The target is the NADH:ubiquinone oxidoreductase intermediate-associated protein 30 domain-containing protein from Mesangiospermae.

Target sequence: MQFDGFIDLEAYDTIALRIKGDGRCYISTIYTENWVNSPGQMEDNSWQSFVFVPKDNWYIAKIPLDHYLPTWRGNVIEAKLEMNPSRILGMSLSVNADGGVPGANSGPGDFKLEIDWIKALRTQ

Starting nanobody, numbered sequentially along the chain: QVQLQESGGGLVQPGGSLRLSCAASGSISRAQQVGWYRQPPGKQREWVATIDIFGDIAYADSVKGRFAISRDNAKNTVYLQMNDLKPEDTAVYYCNALYRRSESWGQGTQVTVSS

Backbone model:
């Protein structure tokens, strides 16, 4: 999901999602303003955290914003970077591509996820 | 990667109680959540209970009111108190810890509820 302009979450510290799914572990991604200004390269900052999604049960997953790790092409960047919560461009949930277990008929192609709401919280 | 080891499983009659423990080789206070899952014979693994980093607890509908999850951050241990056990609670019980980009599972402990 991409937003028109920036979403400002500076007043908040946590993302909460009410979700019901298939028991897979998903990846929550937050996209922020692109801040790499190298000639010939355009890279968005992405920040990722795992999210557990229980099978057939509505569950409220809460992810502290400071638990999101900076990533590039699926790899954690070891730089000590902090997300700017006032410059959020978009959010997504994705299936972990390596989450296919041996013997599963569904593999990485089949999944089921229901989202009731996504909210920002201040927990202090 | 944190290692998890469950203990406390066994054979119990219906209506009985068991307390499961999950010892972690590292900090569980920094996990986004810790919890218990179970795999009944011939069935897929299913969620039982979680405690998140904020201390909030959630249970699957099938165990609410009968099971209680707790943790001791100083001992890096998660507990599952199981009361009023039923034959359908028979399963291998697994401890799980979810960190920012890593996930740990224990090897499981068998719980059998049989008359």
């Amino acid at each position: 999901m991409q937003f028109d302009g920036f979403i400002d979450l500076e007043a908040y510290d946590t993302i909460a999602l009410r979700i019901k799914g298939d028991g897979r572990c998903y990846i929550s991604t937050i996209y922020t303003e692109n801040w790499v200004n190298s000639p010939g390269q355009m890279e968005d900052n992405s920040w990722q955290s795992f999210v557990f999604v229980p099978k057939d049960n509505w569950y409220i997953a809460k992810i502290p914003l400071d638990h999101y790790l900076p990533t590039w092409r699926g790899n954690v960047i070891e730089a000590k970077l902090e997300m700017n919560p006032s410059r959020i461009l978009g959010m997504s949930l994705s299936v972990n591509a390596d989450g296919g277990v041996p013997g599963a008929n569904s593999g990485p192609g089949d999944f089921k996820l229901e989202i009731d709401w996504i909210k920002a919280l201040r927990t202090q | 990667q944190v290692q998890l080891q469950e203990s406390g499983g066994g054979l119990v009659q219906p209506g009985g109680s068991l307390r499961l423990s999950c010892a972690a080789s590292g900090s569980i206070s920094r996990a986004q959540q810790v919890g218990w899952y179970r795999q009944p014979p011939g069935k897929q693994r299913e969620w039982v209970a979680t405690i998140d980093i904020f201390g909030d607890i959630a249970y699957a509908d099938s165990v609410k009111g009968r099971f209680a999850i707790s943790r001791d951050n100083a001992k890096n241990t998660v507990y599952l108190q199981m009361n009023d056990l039923k034959p359908e609670d028979t399963a291998v019980y697994y401890c799980n810890a979810l960190y920012r980009r890593s996930e740990s599972w224990g090897q499981g402990t068998q719980v059998t509820v049989s008359s």

All structures and effects on binding described here are computed predictions, not laboratory measurements.

## Variant 1: position 56

The binder mutation D to V at position 56, in CDR2, is predicted to lower affinity. In the starting design, which serves as the reference, D56 forms a salt bridge with target K62. Valine cannot pair with that charge, a likely cause of the decline, although the variant has no reliable pose.

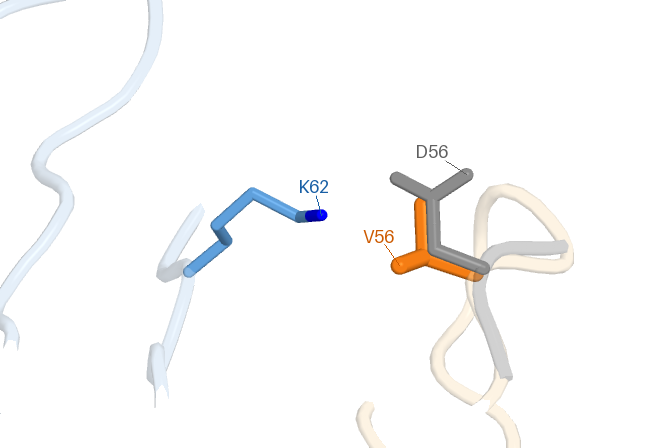
D to V at position 56 beside target K62, overlaid on the reference pose, with the old side chain gray, the new one orange and the target blue. Only one of the repeated predictions is pictured each time, with dashes for its possible hydrogen bonds; the text follows the consensus of the predictions, so the two can differ.

## Variant 2: positions 50, 99, 101 and 102

Carrying T to Y at position 50, Y to R at 99, R to S at 101 and S to T at 102, the binder has a weaker predicted interaction than the reference. Originally, T50 hydrogen-bonds to target Y59, and R101 lies against target Q48, F50, L69 and V76. The new contacts are uncertain, but serine is probably too short to cover that patch.

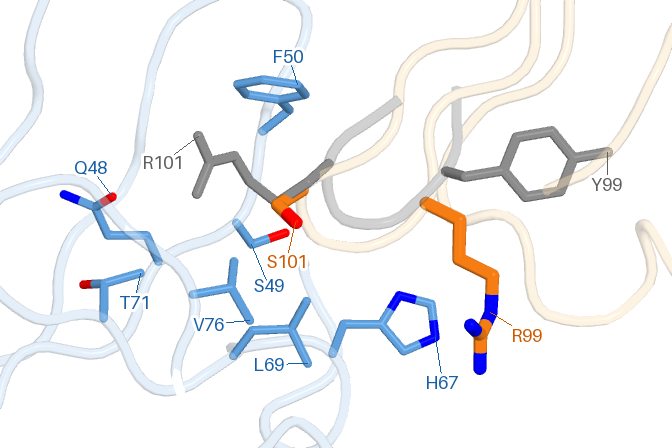
R to S at position 101 and Y to R at 99, near target Q48, F50, H67 and L69.

## Variant 3: positions 53, 56, 100 and 102

The predicted result of I to L at position 53, D to L at 56, R to L at 100 and S to A at 102 is, in a word, worse. Leucine can reproduce neither the D56 salt bridge to target K62 nor the hydrogen bonds from the R100 side chain to the backbone of target D66 and H67. Without a dependable pose, the cause remains open.

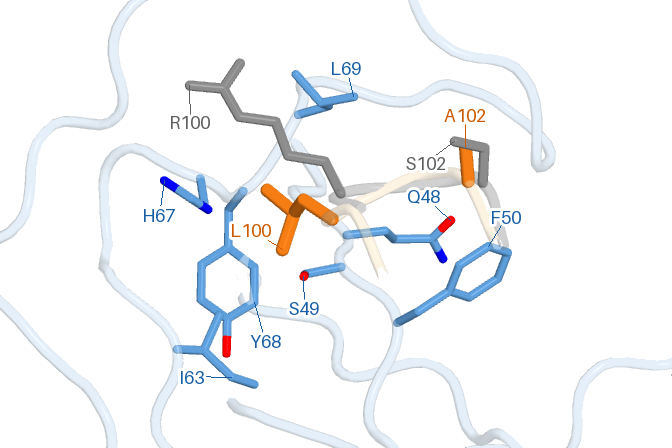
R to L at position 100 and S to A at 102, overlaid on the reference pose near target F50, H67 and L69.

## Variant 4: positions 31 and 100

With A to K at position 31 and R to K at 100, the binder is expected to bind more readily, and it becomes the reference. K31, in CDR1, grazes target H67, whereas alanine has no steady contact. K100, in CDR3, gives up arginine's hydrogen bonds to target D66 and H67 but still packs against H67 and L69. Its backbone keeps the bond to target F50 and adds one to S49.

Binder Y99 also settles against target H67, while binder Q32 and Q33 lose their hydrogen bonds. This mixed exchange does not clearly explain the gain.

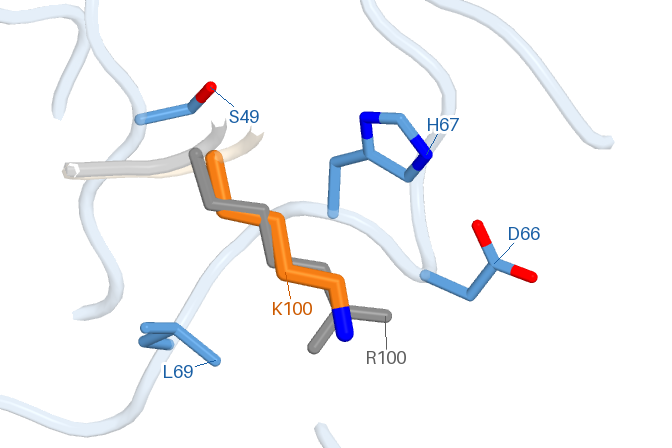
R to K at position 100, with target S49, D66, H67 and L69.

## Variant 5: positions 50, 53, 98 and 101

Combining T to S at position 50, I to T at 53, L to T at 98 and R to D at 101 produces a heavy loss in predicted binding. In the reference, the first three rest on target Y59, P64 and F50 respectively, and R101 also covers F50. Every replacement is smaller and offers less hydrocarbon surface, which may explain why no convincing pose emerges.

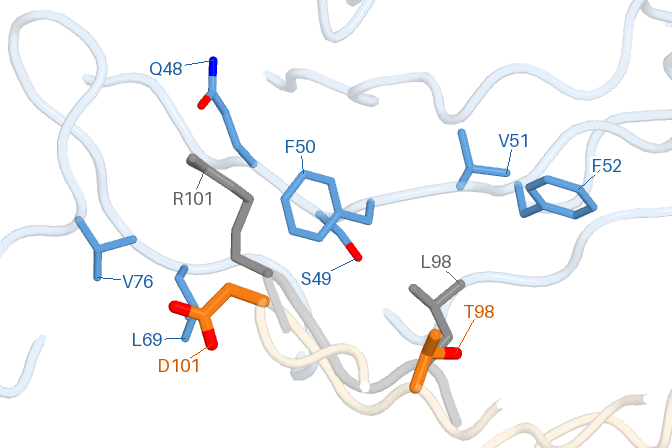
R to D at position 101 and L to T at 98, near target Q48, F50, F52 and L69.

## Variant 6: position 98

The mutation L to S at position 98 is predicted to lower affinity sharply. Leucine lies against the ring of target F50, whereas the serine variant cannot be placed reliably. Because this mutation stands alone, it suggests that the position needs a substantial nonpolar side chain.

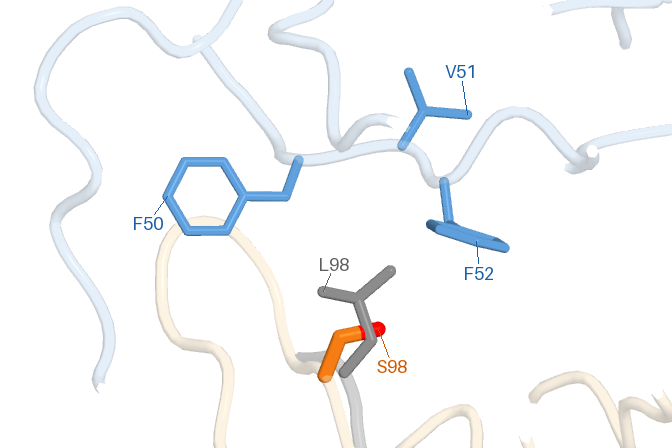
L to S at position 98, with target F50, V51 and F52.

## Variant 7: positions 52, 54, 98 and 102

Carrying D to N at position 52, F to I at 54, L to F at 98 and S to G at 102, the binder forms a far weaker modelled interaction. Asparagine lacks the charge that pairs D52 with target K62, and isoleucine lacks the ring that F54 lays across target T14, K62 and T123. Either loss could matter, as could added bulk at 98, but the new geometry is unresolved.

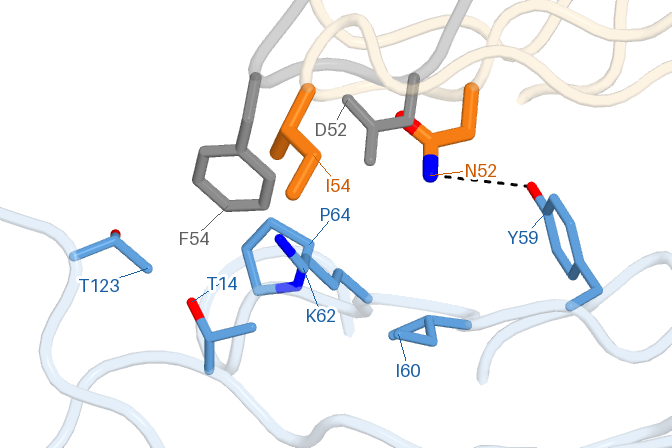
F to I at position 54 and D to N at 52, near target T14, K62 and T123.

## Variant 8: positions 99 and 101

Put briefly, Y to I at position 99 with R to K at 101 is predicted to be far worse. In the reference, Y99 leans on target H67, and R101 hydrogen-bonds to target Q48 while covering the adjoining surface. No trustworthy pose results, so a positive charge at 101 appears insufficient to sustain this pair of mutations.

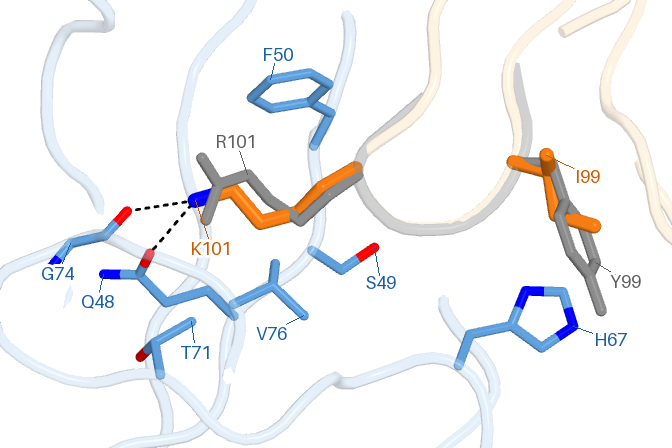
R to K at position 101 and Y to I at 99, near target Q48, F50, H67 and V76.

## Variant 9: position 101

With R to L at position 101, the binder is expected to bind more readily, and this variant becomes the reference. Leucine retains contact with target Q48, S49, F50 and L69, while giving up the hydrogen bond to Q48 and the reach to V76. Binder W105 also loses contact with target V101. A compact hydrophobic group plausibly suits target F50 and L69 better than arginine, whose charge is costly to shield from water.

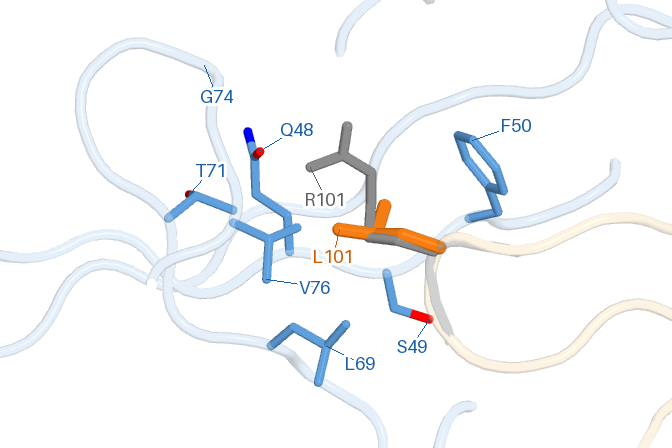
R to L at position 101, with target Q48, S49, F50, L69 and V76.

## Variant 10: positions 53 and 98

Pairing I to L at position 53 with L to I at 98 is about neutral for predicted binding, so the reference stands. L53 still meets target P64. I98 only brushes target C25, F50 and F52, but binder E103 and W105 gain contacts with target F50 and V101 respectively. Both mutated sites seem to tolerate a hydrophobic isomer.

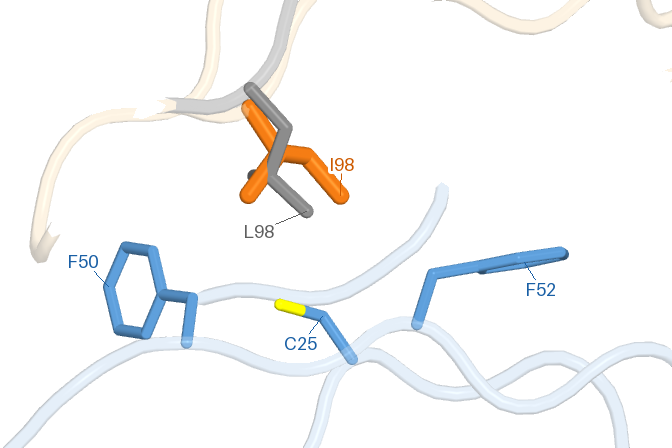
L to I at position 98, with target C25, F50 and F52.

## Variant 11: positions 58, 59, 99 and 102

Together, A to L at position 58, Y to K at 59, Y to D at 99 and S to G at 102 are predicted to lower affinity greatly. Binder A58 sits against target Y59, where leucine may not fit, and aspartate removes the ring from Y99, which rests on target H67. Both explanations are tentative, since the variant's placement is uncertain.

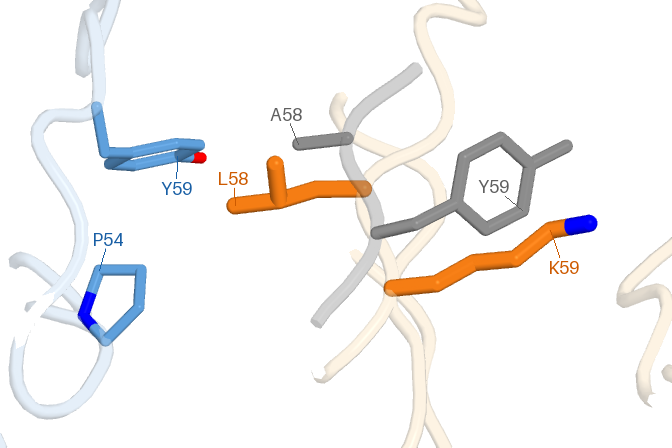
A to L at binder position 58 and Y to K at 59, near target P54 and Y59.

## Variant 12: positions 52, 53, 99 and 102

Carrying D to E at position 52, I to R at 53, Y to A at 99 and S to Q at 102, the binder has a much weaker computed interaction. No clear pose is obtained. Glutamate keeps the charge that pairs with target K62 but alters its reach, while the mutations at 53 and 99 may spoil packing against target P64 and H67.

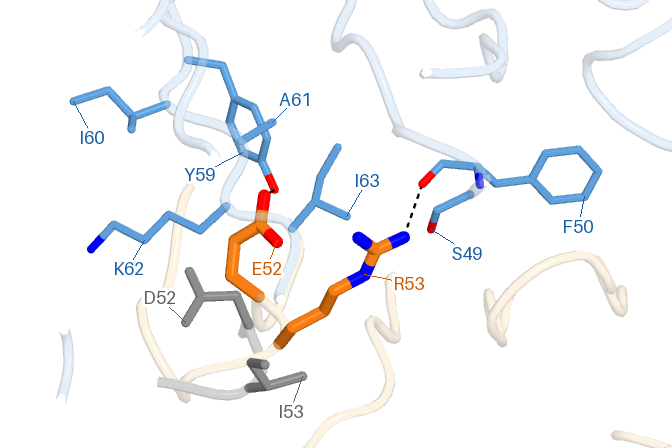
I to R at position 53 and D to E at 52, near target F50, Y59 and K62.

## Variant 13: positions 52 and 99

In short, D to W at position 52 with Y to L at 99 is predicted to be far worse. W52 lies against target P54 and Y59 in place of the salt bridge to K62, and L99 scarcely reaches target H67. Binder Y37 and D61 also lose their contacts with target F52 and N57. New packing, including some from binder F54 and W105, apparently fails to compensate.

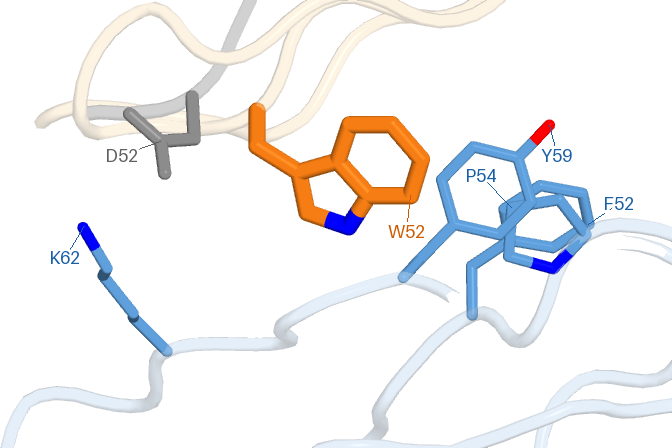
D to W at position 52, with target F52, P54, Y59 and K62.

## Variant 14: positions 52, 54, 98 and 100

With D to S at position 52, F to L at 54, L to V at 98 and K to N at 100, the binder is expected to bind far less readily. The mutations remove a charge and a ring beside target K62 and shorten side chains facing target F50, H67 and L69. CDR2 and CDR3 may thus loosen together, though no reliable pose confirms this.

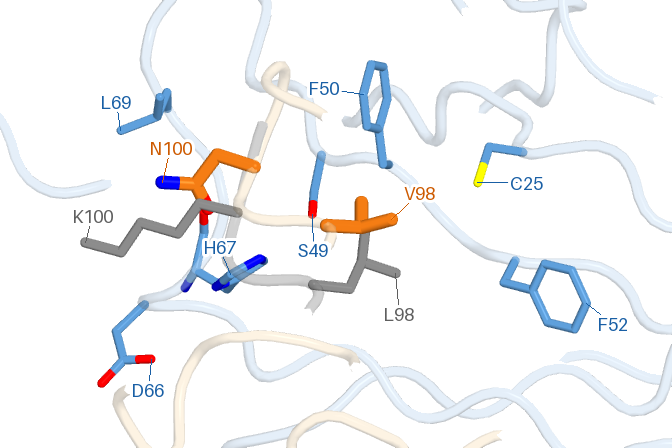
K to N at position 100 and L to V at 98, near target F50, H67 and L69.

## Variant 15: positions 32, 34, 98 and 103

Combining Q to S at position 32, V to L at 34, L to I at 98 and E to I at 103 is a gain for predicted binding, and all four enter the reference. Positions 32 and 34 make no steady target contact before or after, and I98 preserves the packing against target F50. Unlike glutamate, I103 engages target C25 and F50. This wider hydrophobic coverage is a plausible explanation, although no variant isolates it.

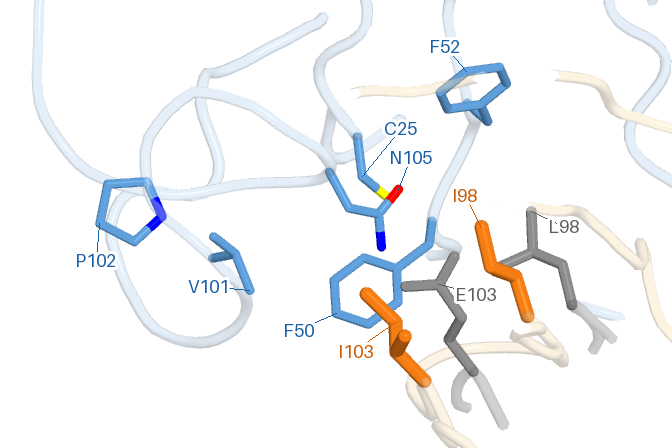
L to I at position 98 and E to I at 103, near target C25, F50 and F52.

## Variant 16: positions 31, 50, 101 and 102

Together, K to R at position 31, T to V at 50, L to P at 101 and S to D at 102 are predicted to lower affinity severely. R31 packs against target H67 and V50 stays on target F52, but P101 trades leucine's whole patch for target V76. Neighbouring K100 loses its backbone bond to target F50 and its contacts with H67 and L69. Proline's constrained backbone may distort CDR3.

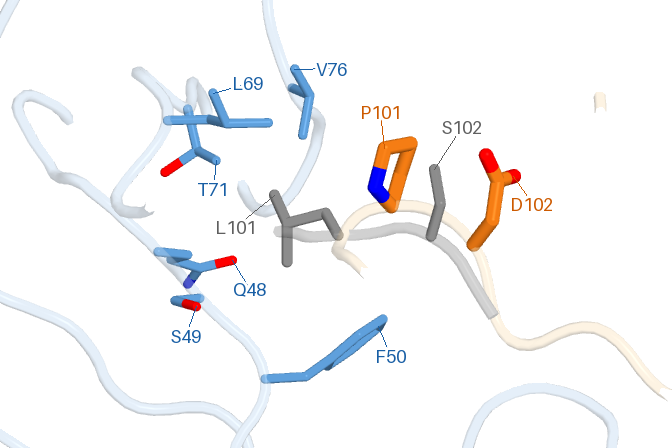
L to P at position 101 and S to D at 102, near target F50, L69 and V76.

## Variant 17: positions 54 and 99

Carrying F to V at position 54 and Y to F at 99, the binder forms a far weaker predicted interaction. V54 still meets target K62 and T123 but no longer T14, while F99 remains on target H67. Elsewhere, binder Q33 and W47 gain contacts with target Y59, but W47 leaves target F52 and I98 leaves target F50. The binder may shift as a whole, through either mutation or both.

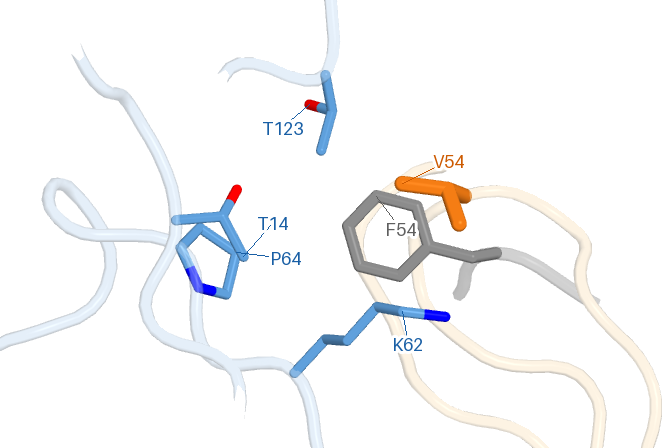
F to V at position 54, with target T14, K62, P64 and T123.

## Variant 18: position 101

The predicted verdict on L to N at position 101 is much worse. Asparagine keeps contact with target L69 but loses Q48, S49 and F50, and binder D61 loses its hydrogen bond to target N57. Since leucine and asparagine are broadly similar in shape, nonpolar surface appears to be what matters here.

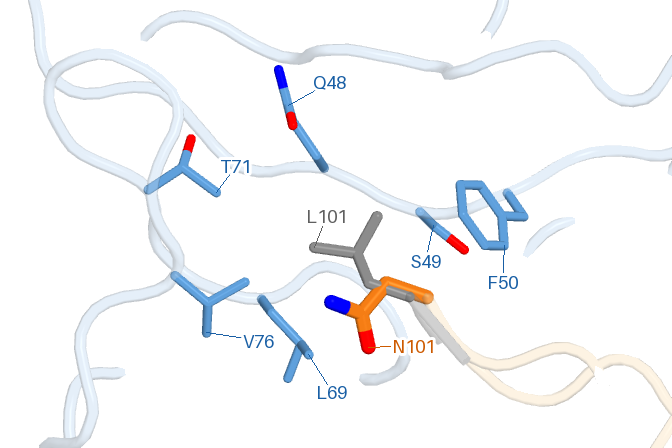
L to N at position 101, with target Q48, S49, F50 and L69.

## Variant 19: positions 33, 53, 57 and 102

With Q to N at position 33, I to L at 53, I to T at 57 and S to T at 102, the binder is expected to bind much as before, and the reference is retained. L53 preserves the contact with target P64, and binder I98 gains one with target F52. The other mutated positions touch the target lightly or not at all, which probably explains their tolerance.

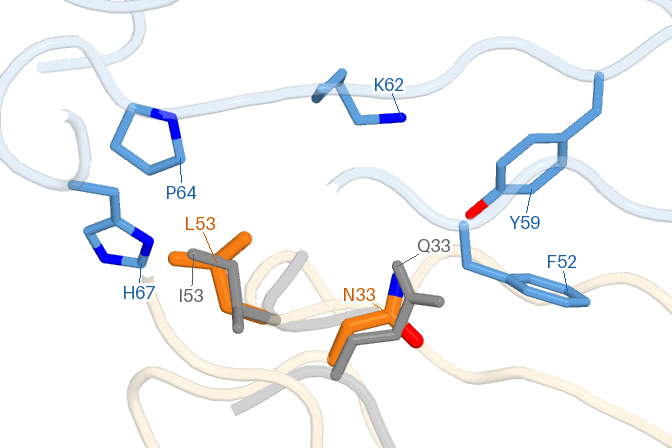
I to L at position 53 and Q to N at 33, near target F52, Y59 and P64.

## The resulting design

Variant 15 is the best design overall, with far better predicted binding than the start. It carries K31 and K100 from variant 4, L101 from variant 9, and its own S32, L34, I98 and I103.

Final sequence: QVQLQESGGGLVQPGGSLRLSCAASGSISRKSQLGWYRQPPGKQREWVATIDIFGDIAYADSVKGRFAISRDNAKNTVYLQMNDLKPEDTAVYYCNAIYKLSISWGQGTQVTVSS

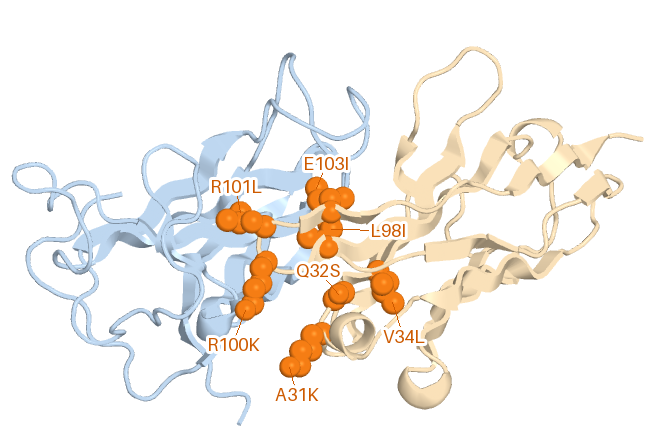
The final complex, with the target pale blue, the binder pale orange and side chains that differ from the start as orange spheres.

The predictions favor a CDR3 that surrounds target F50 with aliphatic side chains: leucine or isoleucine at 98, leucine at 101 and, less certainly, isoleucine at 103. Beside them, binder Y99 and K100 cover target H67, and the K100 backbone pairs with that of target F50.

In CDR2, they favor aspartates at 52 and 56 facing target K62, isoleucine or leucine at 53 against target P64, and phenylalanine at 54 spanning target T14, K62 and T123. Binder W47, T50 and A58 extend the interface over target F52, P54 and Y59, although their individual importance is untested.

The predictions most directly disfavor serine at 98, asparagine at 101 and valine at 56, each examined alone. Combined mutations also caution against proline at 101, removing the charge at 52, and removing the aromatic rings at 54 and 99.